Fitting a nanobody to the bacterial protein F165

This site on F165 poses a mixed chemical problem. Its helices set positively charged arginines beside greasy leucines, while a neighbouring strand offers backbone hydrogen bonds. A binder must bury the greasy parts without leaving polar groups unpartnered. All structures and binding effects described here are computed, not measured.

Target sequence: MTGRQDIVVSDDQIQVVVNRQNSQRPQQLYRNLQRLGIRNVHFIPLLEHDRNGMLTEDSLCSADWGRFLNSVFDIWVREDIQRISVRLFG

Starting nanobody: EVQLQESGGGLVQAGGSLRLSCAASGSLDNFDLLGWYRQAPGKQREVVAVILGDGAALYVDSVKGRFTISRDNAKNTVYLQMNSLKPEDTAVYYCNVDDDDDGDRNEWGKGTLVTVSS

The two are predicted to dock like this:
Amino acid sequence: MTGRQDIVVSDDQIQVVVNRQNSQRPQQLYRNLQRLGIRNVHFIPLLEHDRNGMLTEDSLCSADWGRFLNSVFDIWVREDIQRISVRLFG
Amino acid sequence: EVQLQESGGGLVQAGGSLRLSCAASGSLDNFDLLGWYRQAPGKQREVVAVILGDGAALYVDSVKGRFTISRDNAKNTVYLQMNSLKPEDTAVYYCNVDDDDDGDRNEWGKGTLVTVSS
């Protein structure tokens, strides 16, 4: 079983850019982070503007960002509060 | 079941670039985590960059902006483009693929050594 349980006891912070598409499945995204063995996470909302000053289709609006964080928080507090550092929850 | 072969490692001076390739013996379509990990001497293996099943890429802070992960499904290959290399990037780099629905679908390559000299 070489290497599987040894993945990532890492002090490095992992940045995860949250866009419109991946914000729709916060539980799936968080479960994948757990599987990676990540211990330090920083979620960053994607905010891009086009030449007219309008948010792009991939950009994350405030309501979706809030719903994403709430869903992730619910999993994190139940399962990982002492194992994974999430910068915003800290 | 799926075998992974890394290539592209070598000796490079700081500031240089390398492109790592991970060729799979079969289709990568059934995996929802595809990624690169590295292990420096005396350290544990750590995540470098991963492509998730929805196509999103994630990076550890230390490589963000310098490394780019990508995949070519037609060639069953995952790439890591490494730019602006630093001595602290010296490590054995491993390719890994993983399937959420089956715990037996975690596959590792043998690794390729990257040495960055100052």

Numbering runs sequentially along each chain, not by an antibody scheme. Every edit is to the binder, and each variant is built on the current lead and compared with it.

1. D98Q changes Asp98 in CDR3, which forms a salt bridge with the target's Arg35. The variant brings a predicted loss of affinity, and no reliable binding mode emerges. Glutamine can hydrogen-bond but has no charge, so the missing attraction is a likely cause.

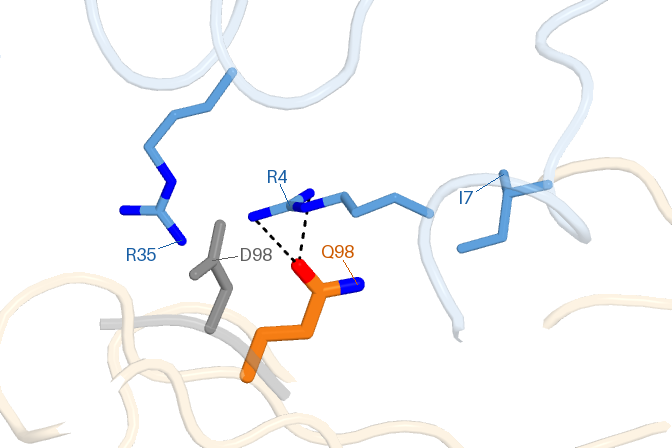
D98Q near target Arg4, Ile7 and Arg35, with the old side chain gray, the new one orange and target residues blue. Throughout, dashed lines are the polar contacts of just the one model drawn; the text follows the consensus of the predictions, so the two can differ.

2. L33Y replaces Leu33 in CDR1, which rests against the target's Asn32, Arg35 and Leu36. The interaction is predicted to keep about the strength of the current lead, which stays. The variant's placement is uncertain, so we cannot say how the ring is accommodated.

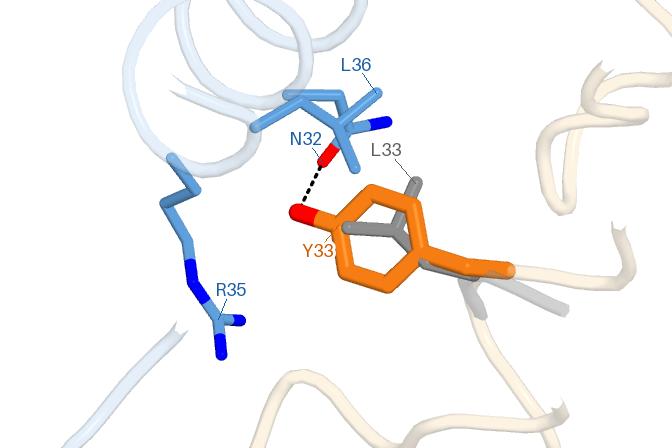
L33Y beside target Asn32, Arg35 and Leu36.

3. D98T puts threonine in place of the aspartate paired with target Arg35. The expectation is that it weakens binding. The complex is again poorly defined, but two different neutral replacements now point to the value of the charge.

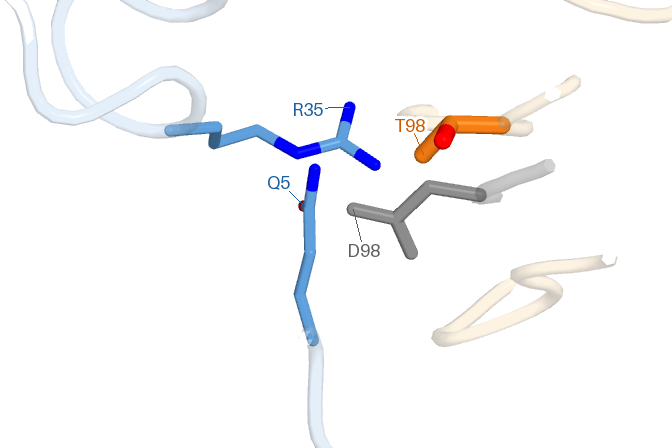
D98T with target Gln5 and Arg35.

4. L58V shortens Leu58 in CDR2, which touches Ile14 and Val16 on the target's strand. Predicted affinity rises, making this the current lead. Val58 retains only the Ile14 contact, and binder Ser62 gains a hydrogen bond to target Asp12. Valine favors extended backbones and may seat this segment better along the strand.

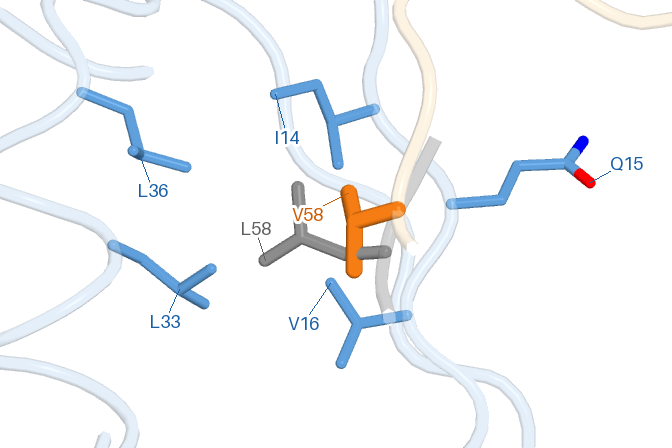
L58V near target Ile14, Gln15 and Val16.

5. A57R lengthens Ala57 in CDR2, which has no consistent contact with the target. The modelled interaction loses strength against the current lead. With no dependable structure for this variant, contacts cannot explain why.

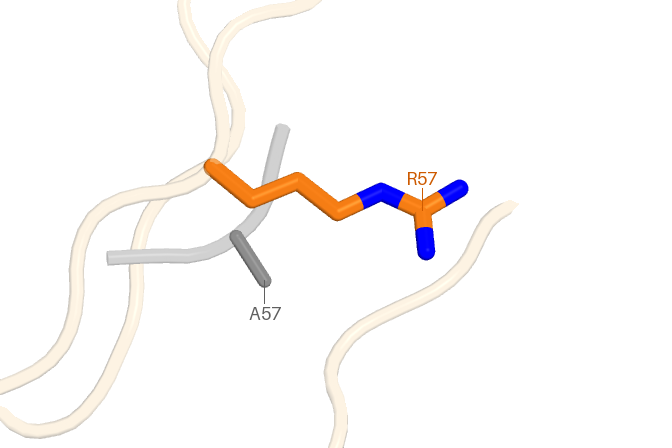
A57R, with no target residue close enough to be drawn.

6. D54N+N96Y alters Asp54 in CDR2, which lies against target Asn22, and Asn96 in CDR3, which hydrogen-bonds to target Arg4. The pair is expected to weaken binding, and the docking becomes uncertain. Tyrosine may disrupt the Arg4 bond, but the two effects cannot be separated.

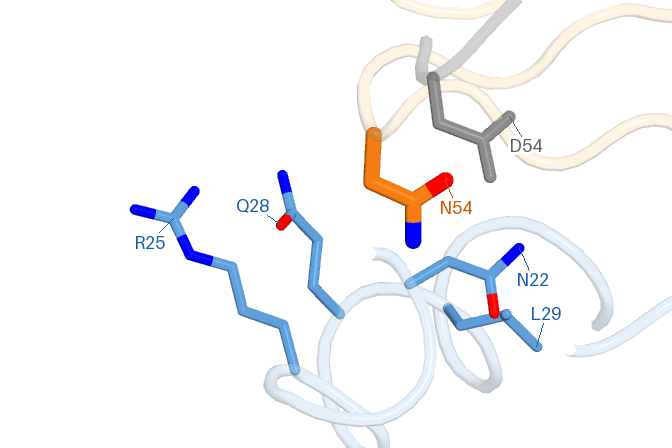
D54N near target Asn22, Arg25, Gln28 and Leu29.

7. L33V+A56T trims Leu33, which touches target Asn32, Arg35 and Leu36, and enlarges Ala56 in CDR2, which has no lasting partner. The result is a large gain in predicted affinity, and both edits enter the current lead. Val33 still meets Asn32 and Leu36, while Thr56 hydrogen-bonds to target Asn22. Binder Asp32 trades its Arg35 salt bridge for contact with Asn32, including a backbone hydrogen bond. A closer fit and the new hydroxyl could both contribute.

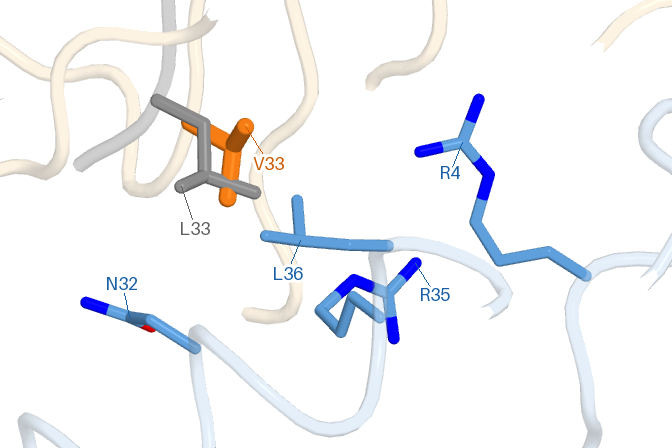
L33V among target Arg4, Asn32, Arg35 and Leu36.

8. D98A removes a carboxylate that now bridges to both Arg4 and Arg35 of the target. The interaction is predicted to lose strength. Ala98 hardly reaches either arginine, which supports the inference that this position needs its negative charge.

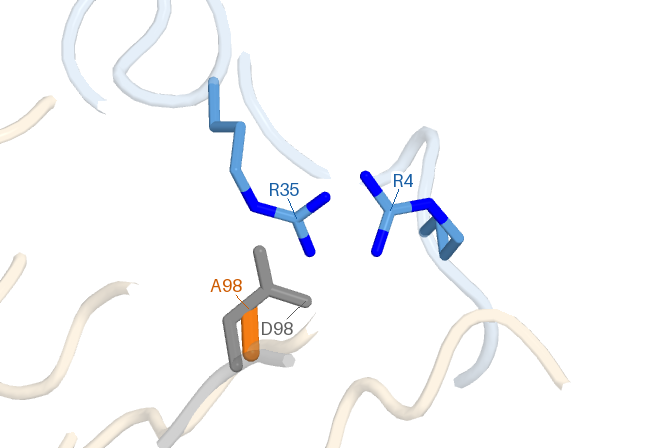
D98A with target Arg4 and Arg35.

9. D54N+D98H+D100N replaces three aspartates: Asp54 grazes target Asn22 and Leu29, Asp98 pairs with Arg4 and Arg35, and Asp100 in CDR3 also pairs with Arg35. Binding is expected to weaken greatly, and no trustworthy complex forms in the model. Stripping charge from opposite the arginines is a plausible cause, though no single edit can be blamed.

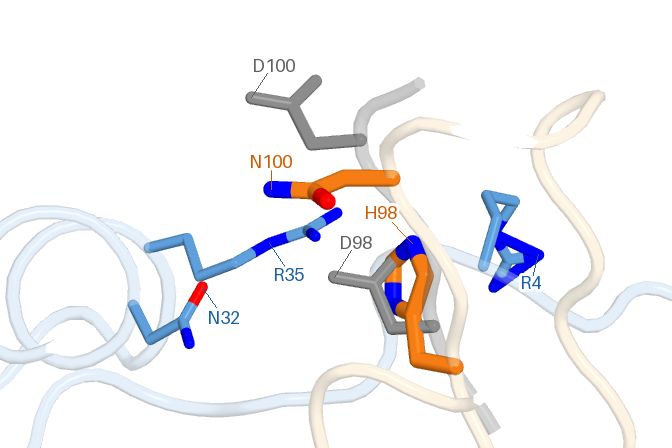
D98H and D100N near target Arg4, Asn32 and Arg35.

10. D54Y places an aromatic ring where Asp54 only brushes target Asn22 and Leu29. Predicted affinity falls sharply. Tyr54 lies against target Gln21 and Arg25 and hydrogen-bonds to the latter, but binder Asp32 and Val33 lose packing on the target, and Glu46 loses its bond to target Ser10. In this background, accommodating the ring may cost contacts elsewhere.

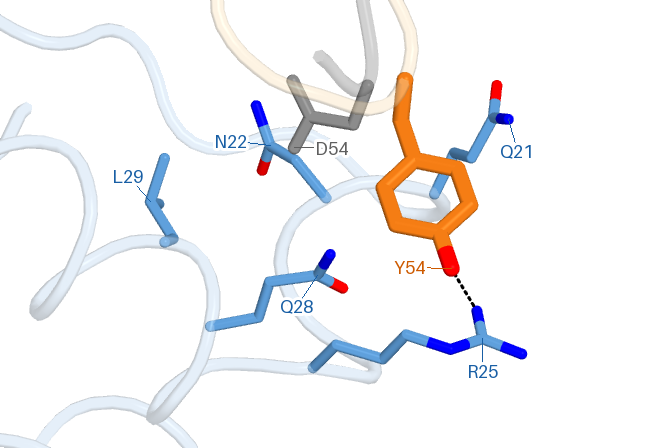
D54Y with target Gln21, Asn22 and Arg25.

11. D54Y+D99S combines that substitution at the lightly engaged Asp54 with one at Asp99, a CDR3 residue without a regular partner. The modelled interaction is weaker than the current lead's. Tyr54 hydrogen-bonds to target Arg25 and Gln28, while Ser99 just skims Arg35. Binder Asp32 lets go of target Asn32, again suggesting a cost in CDR1.

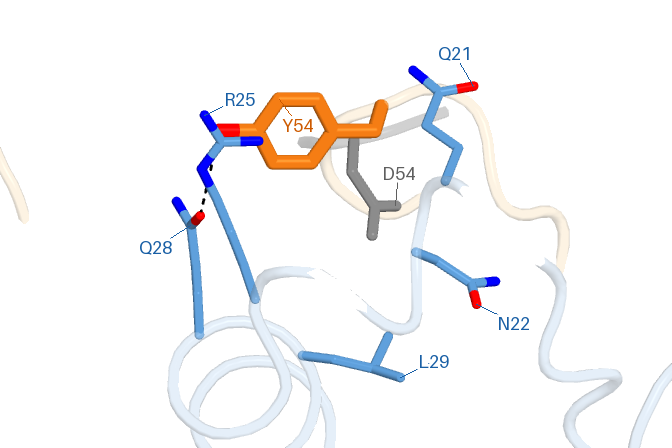
D54Y with target Arg25 and Gln28.

12. Y59D+D99S+D100V changes Tyr59 in CDR2, which skims target Gln13 to Gln15, the unengaged Asp99, and Asp100, salt-bridged to target Arg35. The combination is expected to strengthen binding and becomes the current lead. Asp59 pairs backbones with Gln15, Ser99 remains marginal, and Val100 nestles against target Arg31, Asn32 and Arg35. The framework gains packing on target Ile7, Val8 and Val9, although CDR1 loses some contacts. Arginine has a greasy stem that may suit valine, but the credit belongs to the set.

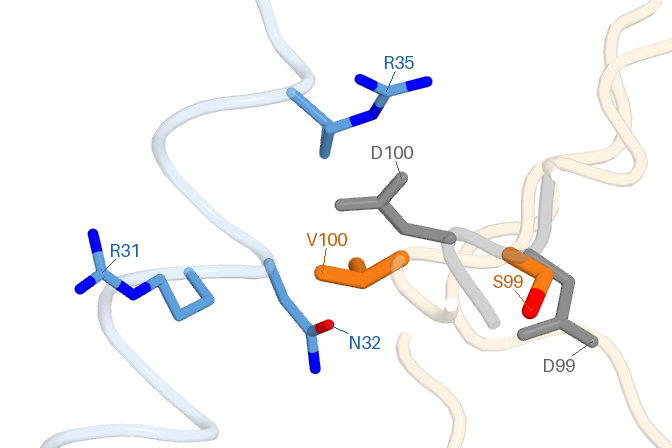
D100V and D99S near target Arg31, Asn32 and Arg35.

13. D54Y is applied to this lead, whose Asp54 lightly touches target Asn22, Leu29 and Asn32. Predicted affinity is about level, and the edit is not kept. Tyr54 lies along target Gln21, Asn22 and Arg25 and hydrogen-bonds to Arg25, and both it and Gly55 make backbone hydrogen bonds with target Asn19. Losses, including binder Tyr37's bond to target Arg4, may offset these gains. The ring's effect evidently depends on its background.

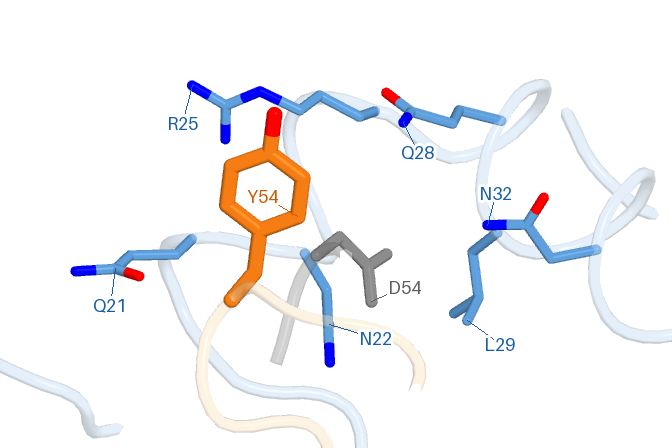
D54Y beside target Gln21, Asn22, Arg25 and Asn32.

14. L52M+D104L alters Leu52 in CDR2, which rests on target Asn32, and Asp104 in CDR3, at the fringe of target Arg35. The interaction is predicted to hold roughly its strength, so the current lead stands. Met52 preserves the Asn32 contact, and Leu104 only grazes target Met1 and Thr2. One edit is conservative and the other peripheral, which may explain the parity.

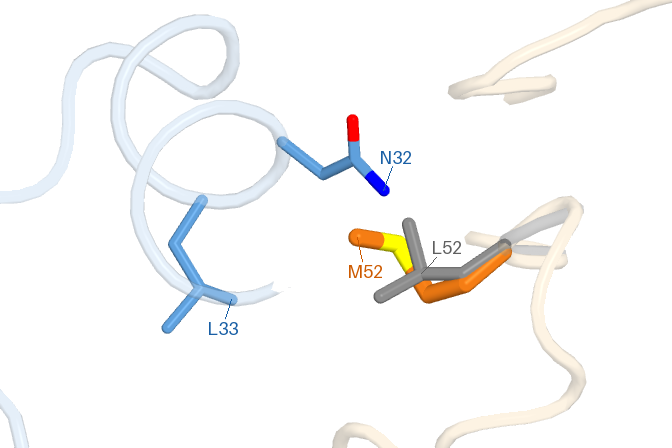
L52M with target Asn32 and Leu33.

15. D32S+D54Y+A57R changes Asp32, now only just touching target Asn32; Asp54, loosely near Asn22, Leu29 and Asn32; and Ala57, now paired backbone to backbone with target Val17. The expectation is stronger binding, and all three edits pass into the current lead. Ser32 hydrogen-bonds to Asn32, Tyr54 repeats its contacts from variant 13, and Arg57 keeps the Val17 pairing. Because D54Y alone was neutral here, the gain probably needs one or both companions, with serine's new bond an attractive explanation.

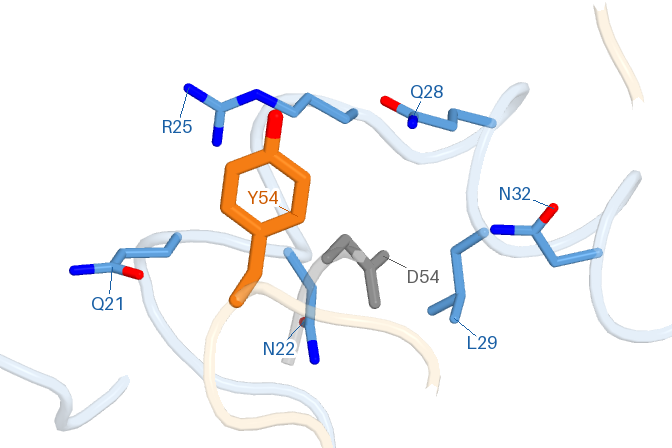
D54Y among target Gln21, Asn22 and Arg25.

16. N96P replaces the asparagine that hydrogen-bonds to target Arg4. The variant shows a large loss of predicted affinity. Pro96 finds no stable partner, and the bonds from binder Tyr37 to Arg4 and from Ser32 to target Asn32 also vanish. Proline lacks the amide side chain and may also distort the base of CDR3.

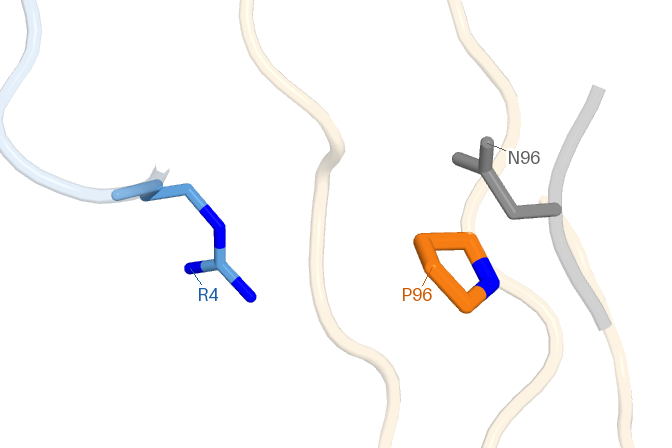
N96P with target Arg4.

17. V33Q+D59A changes Val33, which leans on target Asn32, and Asp59, whose backbone pairs with target Gln15. The modelled interaction loses strength against the current lead. Gln33 shifts to target Leu36, Ala59 barely meets the strand, and binder Ser32 exchanges its side-chain bond to Asn32 for a backbone one. Either a polar group beside leucine or looser strand pairing could be responsible.

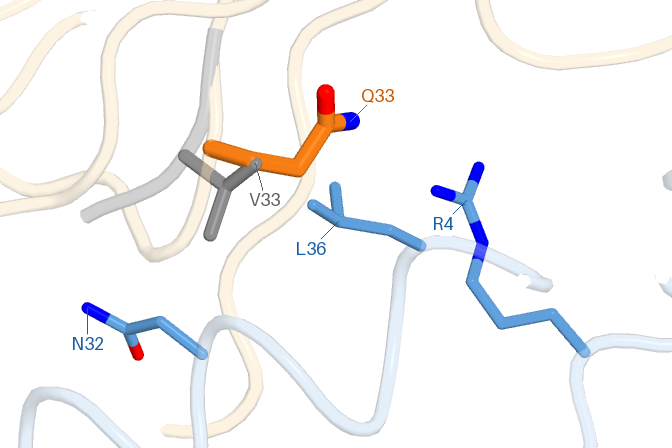
V33Q near target Arg4, Asn32 and Leu36.

18. L52K puts a positive charge at Leu52, which sits lightly against target Leu29, Asn32 and Leu33. Binding is expected to be far weaker, with no convincing placement of the binder. Since methionine was tolerated in variant 14, the likely problem is lysine's charge beside a greasy patch.

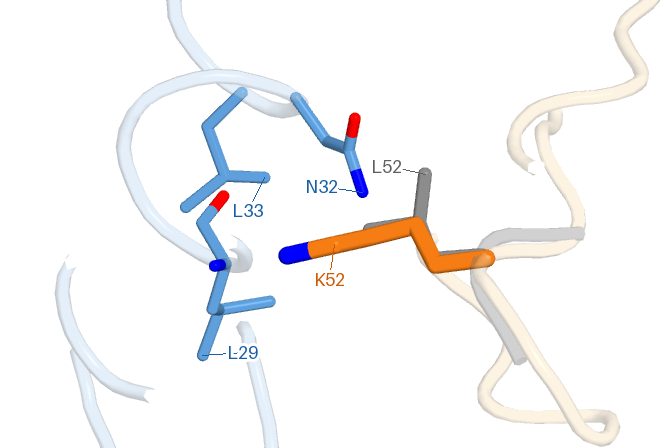
L52K laid onto the earlier design's pose, with target Leu29, Asn32 and Leu33.

19. R57Q+D98N+V100T alters Arg57, paired with target Val17; Asp98, bridging target Arg4 and Arg35; and Val100, against target Arg31, Asn32 and Arg35. Predicted affinity drops. Gln57 keeps the pairing, but Asn98 and Thr100 retain only packing on Arg35, and binder Tyr37 and Asn96 lose their bonds to Arg4. The lost charge fits the earlier Asp98 results, though the other edits may share the cost.

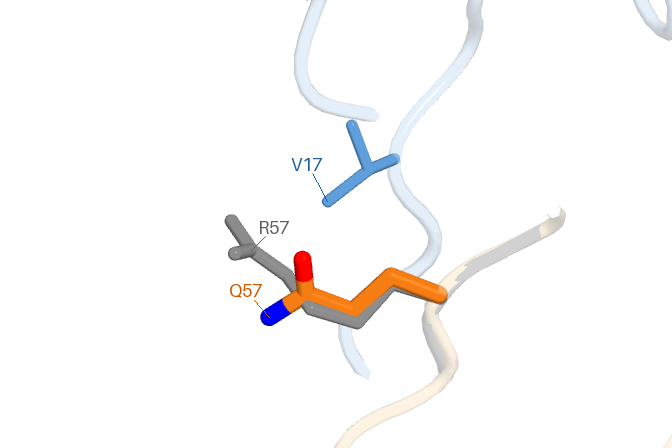
R57Q beside target Val17.

The best design overall is variant 15, which carries D32S+L33V+D54Y+A56T+A57R+L58V+Y59D+D99S+D100V. It is predicted to bind far better than the start, with a confidently modelled interface.

Final nanobody: EVQLQESGGGLVQAGGSLRLSCAASGSLDNFSVLGWYRQAPGKQREVVAVILGYGTRVDVDSVKGRFTISRDNAKNTVYLQMNSLKPEDTAVYYCNVDSVDDGDRNEWGKGTLVTVSS

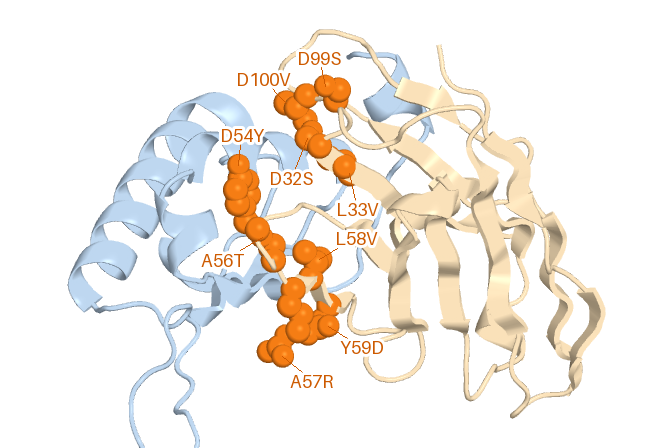
The whole final complex, with the target pale blue, the binder pale orange and side chains that differ from the start as orange spheres.

What does F165 want from a binder? The predictions most clearly favor a negative charge at binder position 98, facing target Arg4 and Arg35, with Asn96 and Tyr37 hydrogen-bonding to Arg4. Along the target's helical face, they favor compact side chains: Ser32, Val33 and Val100 around target Asn32, and Thr56 at target Asn22. These arrived in combinations, so their individual worth is less certain. Position 52 suits a nonpolar, uncharged residue.

The favored binder also runs its backbone along the target's strand, pairing positions 57, 59 and 61 with target Val17, Gln15 and Gln13, with valine preferred to leucine at 58. Its framework covers target Ile7 to Val9. Tyr54 can reach target Arg25, but belongs only in a suitable background. The predictions argue against neutralizing Asp98, putting proline at 96 or lysine at 52, and adopting a new local contact without checking what it costs elsewhere.